# Reshaping a Minibinder Against a Devosiaceae Response Regulator

The starting design was a 63-residue minibinder that laid two helices against a response regulator from Devosiaceae.

Target sequence: MTKPNIFEGRRILVIEDDYWIMMDMINELQERGAEIVGPFPTVQKAVEMLEEGPDPDGAILDINVQGLRSYAVADVLKEKKIPFLFATGYDKSEVPAAYEDVPVFQKPVTATQIASVLIGG

Starting binder sequence: MSAMEVKLREFMRRFRREMEEAKREGVSEEELRERVREQYKYSVAFFGEEYREEIERFMREVL

Predicted complex (target, then binder):
Amino acid sequence: MTKPNIFEGRRILVIEDDYWIMMDMINELQERGAEIVGPFPTVQKAVEMLEEGPDPDGAILDINVQGLRSYAVADVLKEKKIPFLFATGYDKSEVPAAYEDVPVFQKPVTATQIASVLIGG
Amino acid sequence: MSAMEVKLREFMRRFRREMEEAKREGVSEEELRERVREQYKYSVAFFGEEYREEIERFMREVL
Repeated sequence: MTKPNIFEGRRILVIEDDYWIMMDMINELQERGAEIVGPFPTVQKAVEMLEEGPDPDGAILDINVQGLRSYAVADVLKEKKIPFLFATGYDKSEVPAAYEDVPVFQKPVTATQIASVLIGG
Repeated sequence: MSAMEVKLREFMRRFRREMEEAKREGVSEEELRERVREQYKYSVAFFGEEYREEIERFMREVL
């Protein structure tokens, strides 16, 4: 069970191109204390935010955003050592070897799953 | 119709239905305004500034 304020004081970047999936995720995170960075429906806007700062404490990345793979965002997050996870609509998505160490969860992603990646460190 | 326009129409359809239901259930006017304020913020951020005026008109309609 996830603590009620487990994300208190955390800034969490969300990249999701389905409005209502995004809102469900935002609501769950905010109920547990998170501040939301974005949300961003495109890879480009997310990269721009990361380049200009301030850095989020963690991120949740849809693997595919409007037909584009979110790996450019993942590269920036890995360089900055910001913890993150991939969310996918299909549980058999192939992830390049460069991201084998990144957790992948099938949507909808639960607060417990998010906390295991973003807080457990 | 673009993919983003399709998603915007789906958003509008669902939010209108939710507001109508909230009004029928007696949700306070203050809470209705807060829901509109929240969804206005997130929908403009999500769909883009080019849709701001359309979203704003819609929010006035459903409130």

The binder's first helix met the target's Asp17, Tyr19 and Trp20. Its second ran along the target helix from Tyr19 to Gln30 and reached the neighbouring loops. All structures and binding effects described here were predicted by computation, and none was measured.

## 1. p.Phe11Leu

The binder was altered by p.Phe11Leu, replacing a ring that lay against target Tyr19 and Trp20. Its predicted grip was thereby greatly loosened. No reliable pose emerged, perhaps because leucine lacks the broad, flat face that suits aromatic neighbours.

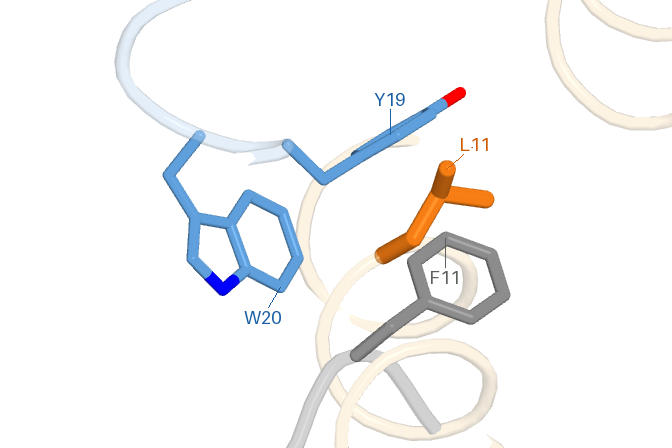
Close-up of p.Phe11Leu beside target Tyr19 and Trp20, with the old side chain gray, the new one orange and target residues blue. The close-ups each come from a single predicted structure, whose polar contacts are dashed; the discussion ignores those that don't recur across predictions.

## 2. p.Gln39His

The p.Gln39His variant replaced a glutamine that hydrogen-bonded to target Tyr19. It was predicted to be the stronger binder and became the best design so far. Histidine kept the bond while packing against target Tyr19, Trp20 and Met23, and binder Glu38 also reached Met23. A compact polar ring probably served both bonding and packing.

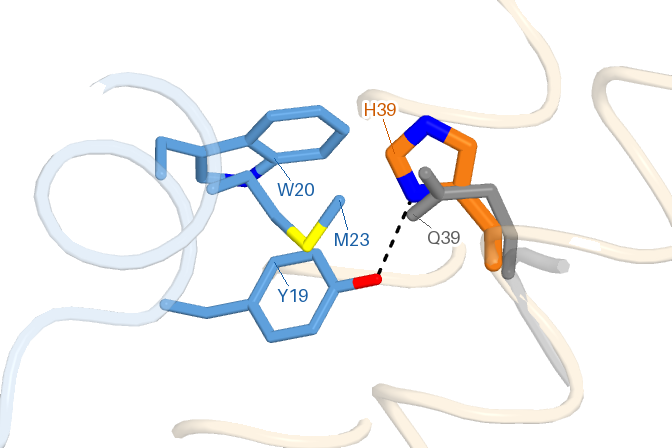
The p.Gln39His swap with target Tyr19, Trp20 and Met23.

## 3. p.Phe11Asn + p.His39Gln + p.Phe46Lys

These swaps removed the rings at binder positions 11 and 39, both beside target Tyr19, along with Phe46, which rested on target Asp17, Asp18, Tyr19, Met22 and Pro41. The complex was predicted to form far less readily. The binder found no dependable placement, plausibly through lost ring packing, although no single swap could be blamed.

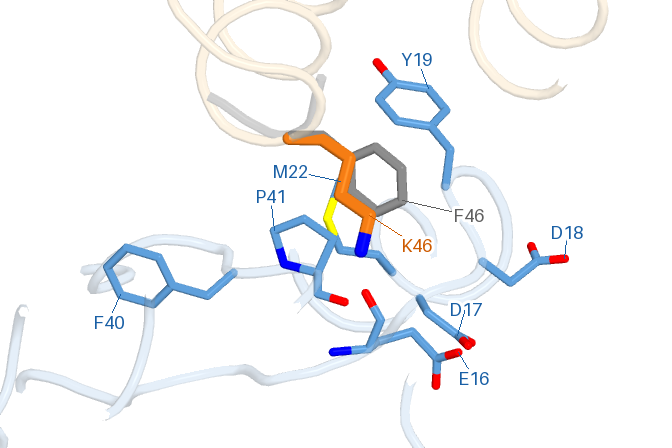
The p.Phe46Lys swap, overlaid on the earlier pose, near target Asp17, Tyr19, Met22 and Pro41.

## 4. p.Glu18Leu + p.Glu38Lys + p.Phe46Lys

Binder Glu18 grazed target Trp20, Glu38 lay on target Met23, and Phe46 occupied the patch beside target Met22. The triple variant was modelled as a much weaker binder. It docked differently: Leu18 met target Tyr19 and Trp20, Lys38 paired with target Asp18, and Lys46 formed salt bridges with target Asp24 and Glu28. These charge pairs apparently could not replace the original fit.

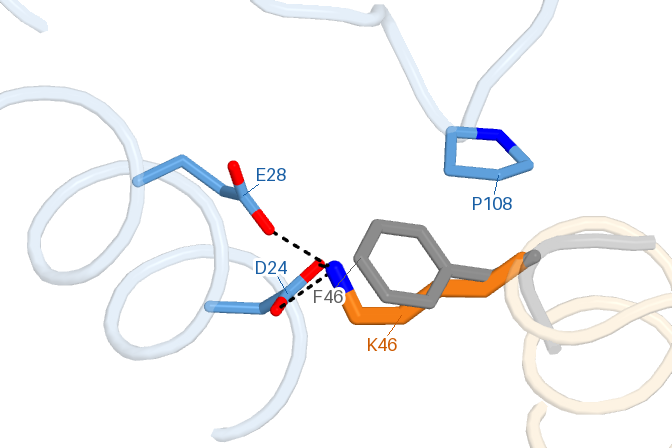
The p.Phe46Lys swap with target Asp24, Glu28 and Pro108, the earlier binder overlaid on the variant's pose.

## 5. p.Ala3Arg + p.Arg9Gln + p.Glu38Lys

Binder Ala3 and Arg9 had no lasting target contacts, while Glu38 rested on target Met23. Given these three swaps, the model expected improved binding, and all were carried forward. Lys38 retained the packing and added hydrogen bonds to target Asn27 and Gln30. Arg3 only brushed target Gln66, and Gln9 made no steady contact. Lysine's long stem and donor tip offered the likeliest explanation, though that swap was not isolated.

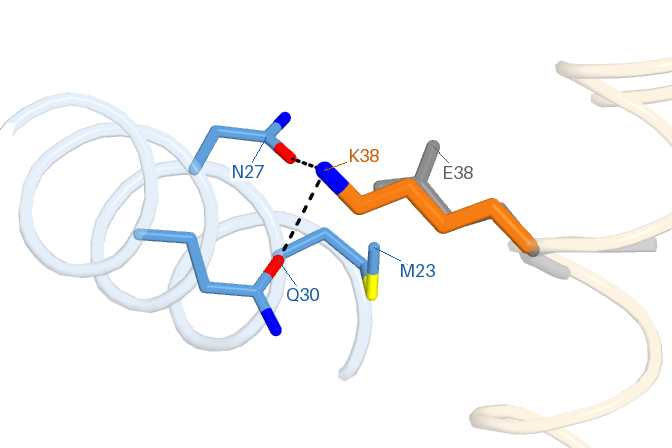
The p.Glu38Lys swap with target Met23, Asn27 and Gln30.

## 6. p.Tyr42Leu

Binder Tyr42 covered target Met23, Ile26 and Pro39 and hydrogen-bonded to Gln30. For predicted binding, p.Tyr42Leu was severely harmful. Leucine touched only target Tyr19 and Met23, and binder Lys38 also lost its bond to Gln30. Tyrosine's reach and hydroxyl both seemed useful on this partly polar surface.

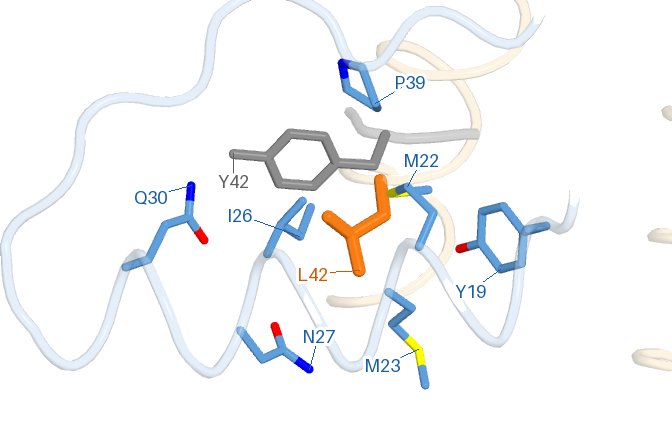
The p.Tyr42Leu swap with target Tyr19, Met23, Ile26, Gln30 and Pro39.

## 7. p.Glu18Arg + p.Tyr42Leu + p.Phe46Tyr

The binder was altered at Glu18, now resting on target Trp20, at Tyr42, bonded to target Gln30, and at Phe46, beside target Met22. Its computed grip was sharply loosened. Arg18 stayed on Trp20, and Tyr46 hydrogen-bonded to the target backbone from Glu16 to Asp18, but both bonds to Gln30 disappeared. The new bonds apparently failed to offset p.Tyr42Leu, which was already costly alone.

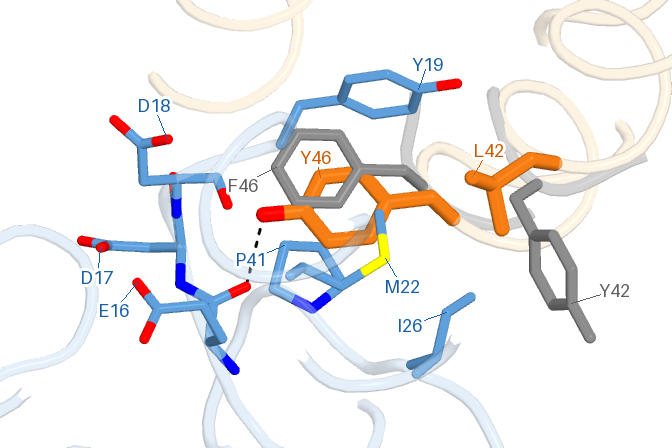
The p.Phe46Tyr and p.Tyr42Leu swaps with target Glu16, Asp17, Asp18, Tyr19, Met22 and Ile26.

## 8. p.Phe46Trp

The p.Phe46Trp variant enlarged the ring lying between target Tyr19, Met22 and the adjacent loops. It was the weaker binder in the prediction. Tryptophan added a bond to the backbone of target Glu16 and contact with Pro39, but binder Phe47 lost its packing on Tyr19. The extra bulk may have disturbed the neighbouring fit.

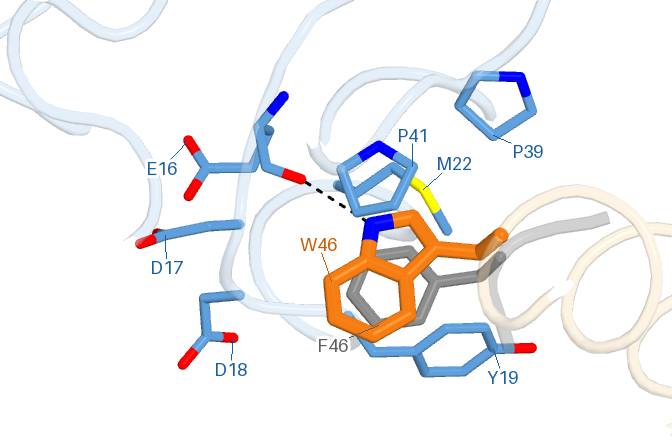
The p.Phe46Trp swap with target Glu16, Tyr19, Met22, Pro39 and Pro41.

## 9. p.Arg14Asn

Binder Arg14 lay against target Trp20. Upon p.Arg14Asn, the modelled complex formed less readily. Asparagine scarcely reached the indole, suggesting that arginine's length and flat, cationic end suited this ring.

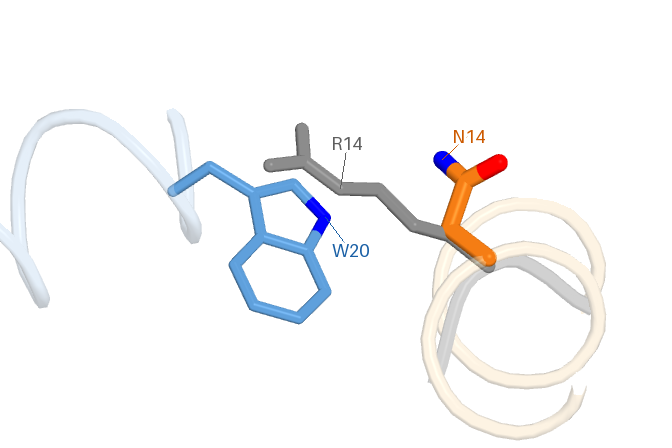
The p.Arg14Asn swap beside target Trp20.

## 10. p.Lys38Phe

Binder Lys38 packed on target Met23 and bonded to Asn27 and Gln30. As a variant of the best design so far, p.Lys38Phe was a weaker predicted binder. Phenylalanine kept the packing but could form neither bond, and a new contact between binder Met4 and target Pro41 did not compensate. Lysine's polar tip therefore appeared to matter.

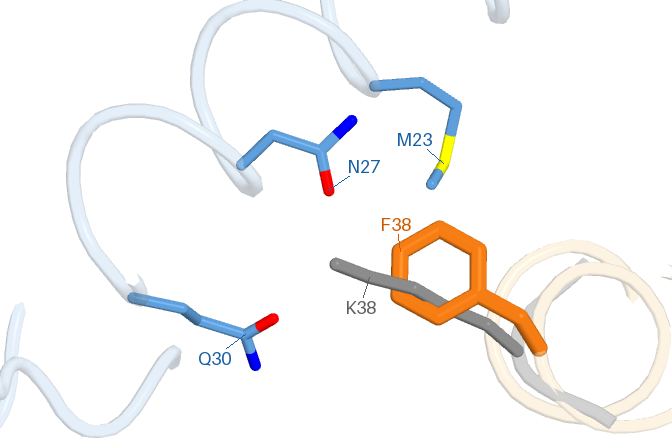
The p.Lys38Phe swap with target Met23, Asn27 and Gln30.

## 11. p.Lys7Pro + p.Arg14Tyr + p.His39Trp

Binder Lys7 by now only skimmed target Asp17, Arg14 lay on target Trp20, and His39 bonded to target Tyr19. Given these swaps, the model expected greatly diminished binding. It gave no trustworthy pose. Proline may have disrupted the first helix, or tryptophan crowded the interface, but their effects could not be separated.

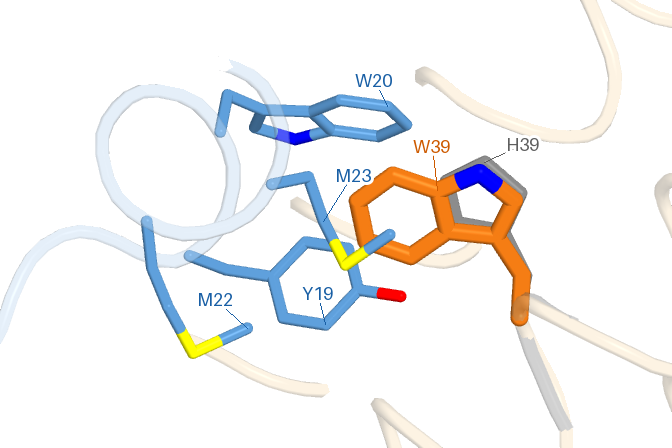
The p.His39Trp swap, overlaid on the earlier pose, with target Tyr19, Trp20, Met22 and Met23.

## 12. p.Arg3Glu + p.Lys38Glu + p.His39Gln

Binder Arg3 brushed target Gln66, while Lys38 and His39 together spanned the target helix from Tyr19 to Gln30. For computed binding, these swaps were very harmful. Glu3 made no steady contact, Glu38 hardly reached target Asn27, and Gln39 held Tyr19 but lost Trp20 and Met23. Restoring the starting residues at 38 and 39 probably accounted for the decline.

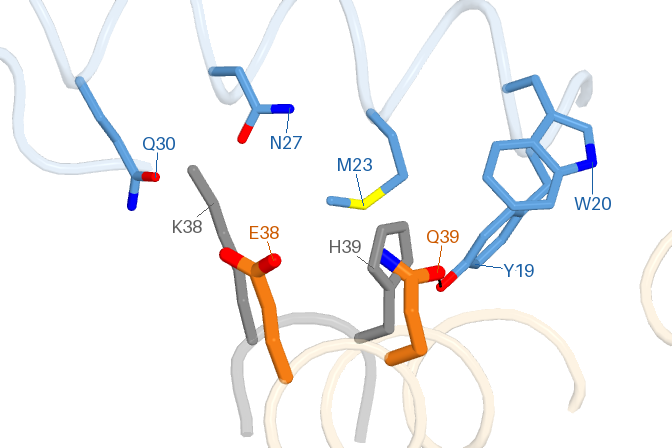
The p.His39Gln and p.Lys38Glu swaps with target Tyr19, Trp20, Met23, Asn27 and Gln30.

## 13. p.Arg3Glu

The binder was altered by p.Arg3Glu alone, reversing a charge that grazed target Gln66. Its predicted grip stayed about as it was, and Arg3 was retained. Glutamate made no lasting contact. This position seemed peripheral, which strengthened the case against the other two swaps in variant 12.

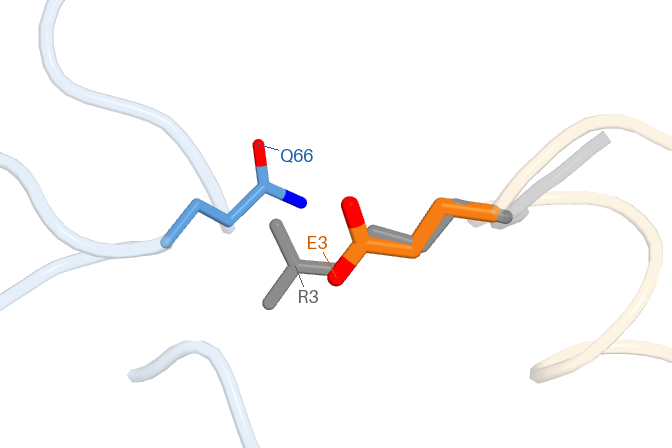
The p.Arg3Glu swap near target Gln66.

## 14. p.Phe11Leu + p.Arg14Ile + p.Ser43Val

This variant replaced binder Phe11, Arg14 and Ser43, which together flanked target Tyr19 and Trp20. It was predicted to be by far the weaker binder. All three replacements still touched their partners, although binder Phe47 lost Tyr19. Aliphatic contact was seemingly a poor substitute, consistent with the effect of p.Phe11Leu alone.

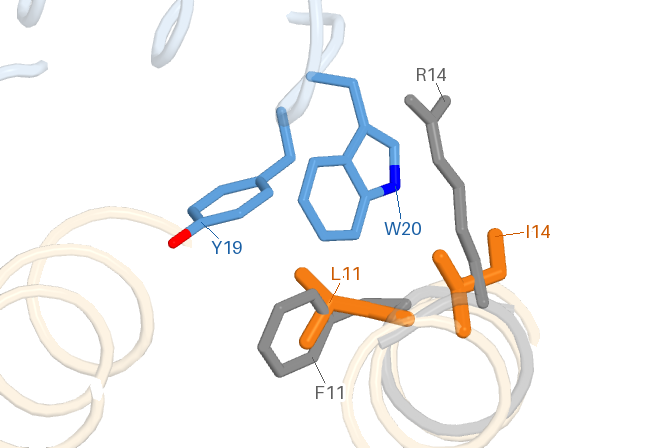
The p.Phe11Leu and p.Arg14Ile swaps with target Tyr19 and Trp20.

## 15. p.Arg3Ala + p.Lys38Trp + p.Ser43Phe

Binder Arg3 skirted target Gln66, Lys38 bonded to target Asn27 and Gln30, and Ser43 sat against target Tyr19. Upon these swaps, the complex was expected to form much less readily. No convincing arrangement was found. Crowding by the two large rings and loss of lysine's bonds were both possible causes.

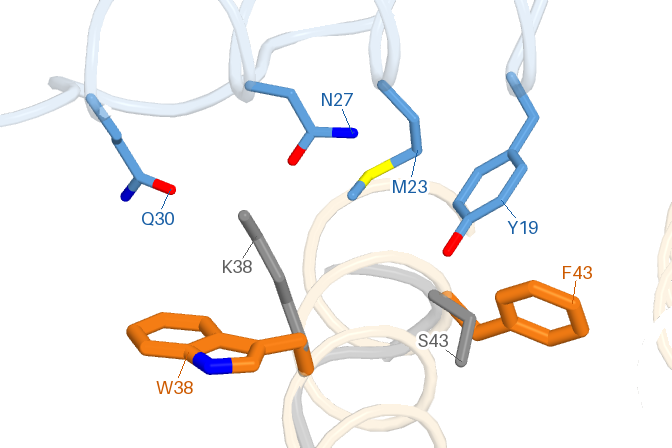
The p.Lys38Trp and p.Ser43Phe swaps, overlaid on the earlier pose, with target Tyr19, Met23, Asn27 and Gln30.

## 16. p.Glu18Leu

Binder Glu18 rested against target Trp20. On its own, p.Glu18Leu gave a stronger predicted binder, which became the best design so far. Leucine packed on the same ring, while binder Phe46 shifted contact from target Pro41 to Pro39. A nonpolar side chain probably suited the indole better than a carboxylate did, suggesting that variant 4 had suffered chiefly from p.Phe46Lys.

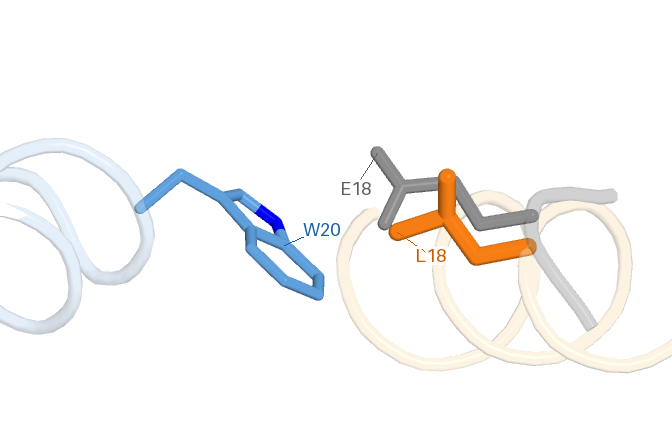
The p.Glu18Leu swap beside target Trp20.

## 17. p.Phe11Gln

Binder Phe11 still lay against target Tyr19 and Trp20. Given p.Phe11Gln, the model expected sharply diminished binding. Glutamine touched both rings and hydrogen-bonded to Tyr19, as did binder Ser43, while binder Ala45 and Phe46 lost target Pro39. As with leucine, contact apparently could not stand in for an aromatic face.

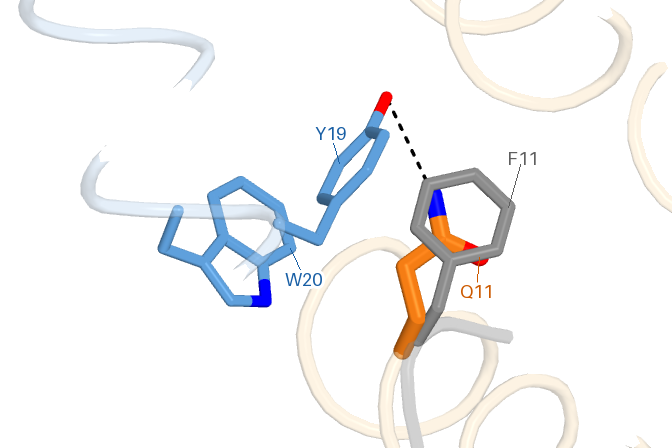
The p.Phe11Gln swap with target Tyr19 and Trp20.

## What the target asks of a binder

The best design overall was variant 16, carrying p.Ala3Arg + p.Arg9Gln + p.Glu18Leu + p.Glu38Lys + p.Gln39His. It was predicted to bind far better than the starting design, with a confidently modelled interface.

Final binder sequence: MSRMEVKLQEFMRRFRRLMEEAKREGVSEEELRERVRKHYKYSVAFFGEEYREEIERFMREVL

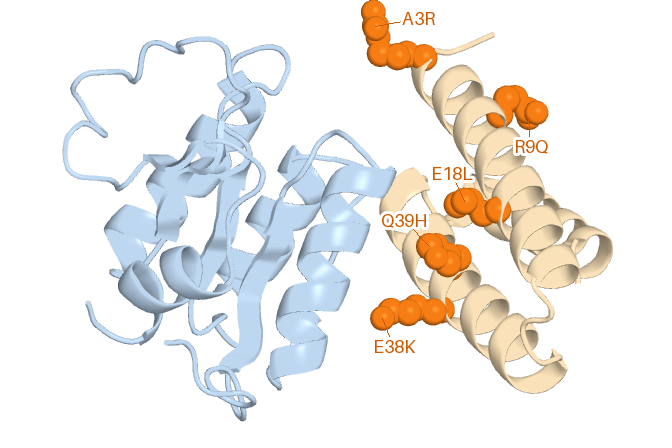
The final complex, with the target pale blue, the binder pale orange and side chains that differ from the start as orange spheres.

The predictions favored a close fit around target Tyr19 and Trp20. On the binder, this meant an aromatic Phe11, a long Arg14, a nonpolar Leu18 and a His39 that both packed and hydrogen-bonded. Further along, they favored Lys38 and Tyr42, which covered target Met23 and offered polar tips to Gln30, with lysine also reaching Asn27. Beside target Met22, Phe46 was preferred to the larger tryptophan, while position 3 tolerated either charge.

The predictions disfavored removing the rings at binder positions 11 and 42, shortening Arg14, or giving up lysine's hydrogen bonds. Lysine at 46, proline at 7 and larger residues at 43 appeared only in poorly performing combinations, so the evidence against each was less certain. Added hydrogen bonds or salt bridges did not rescue variants that disturbed the aromatic packing.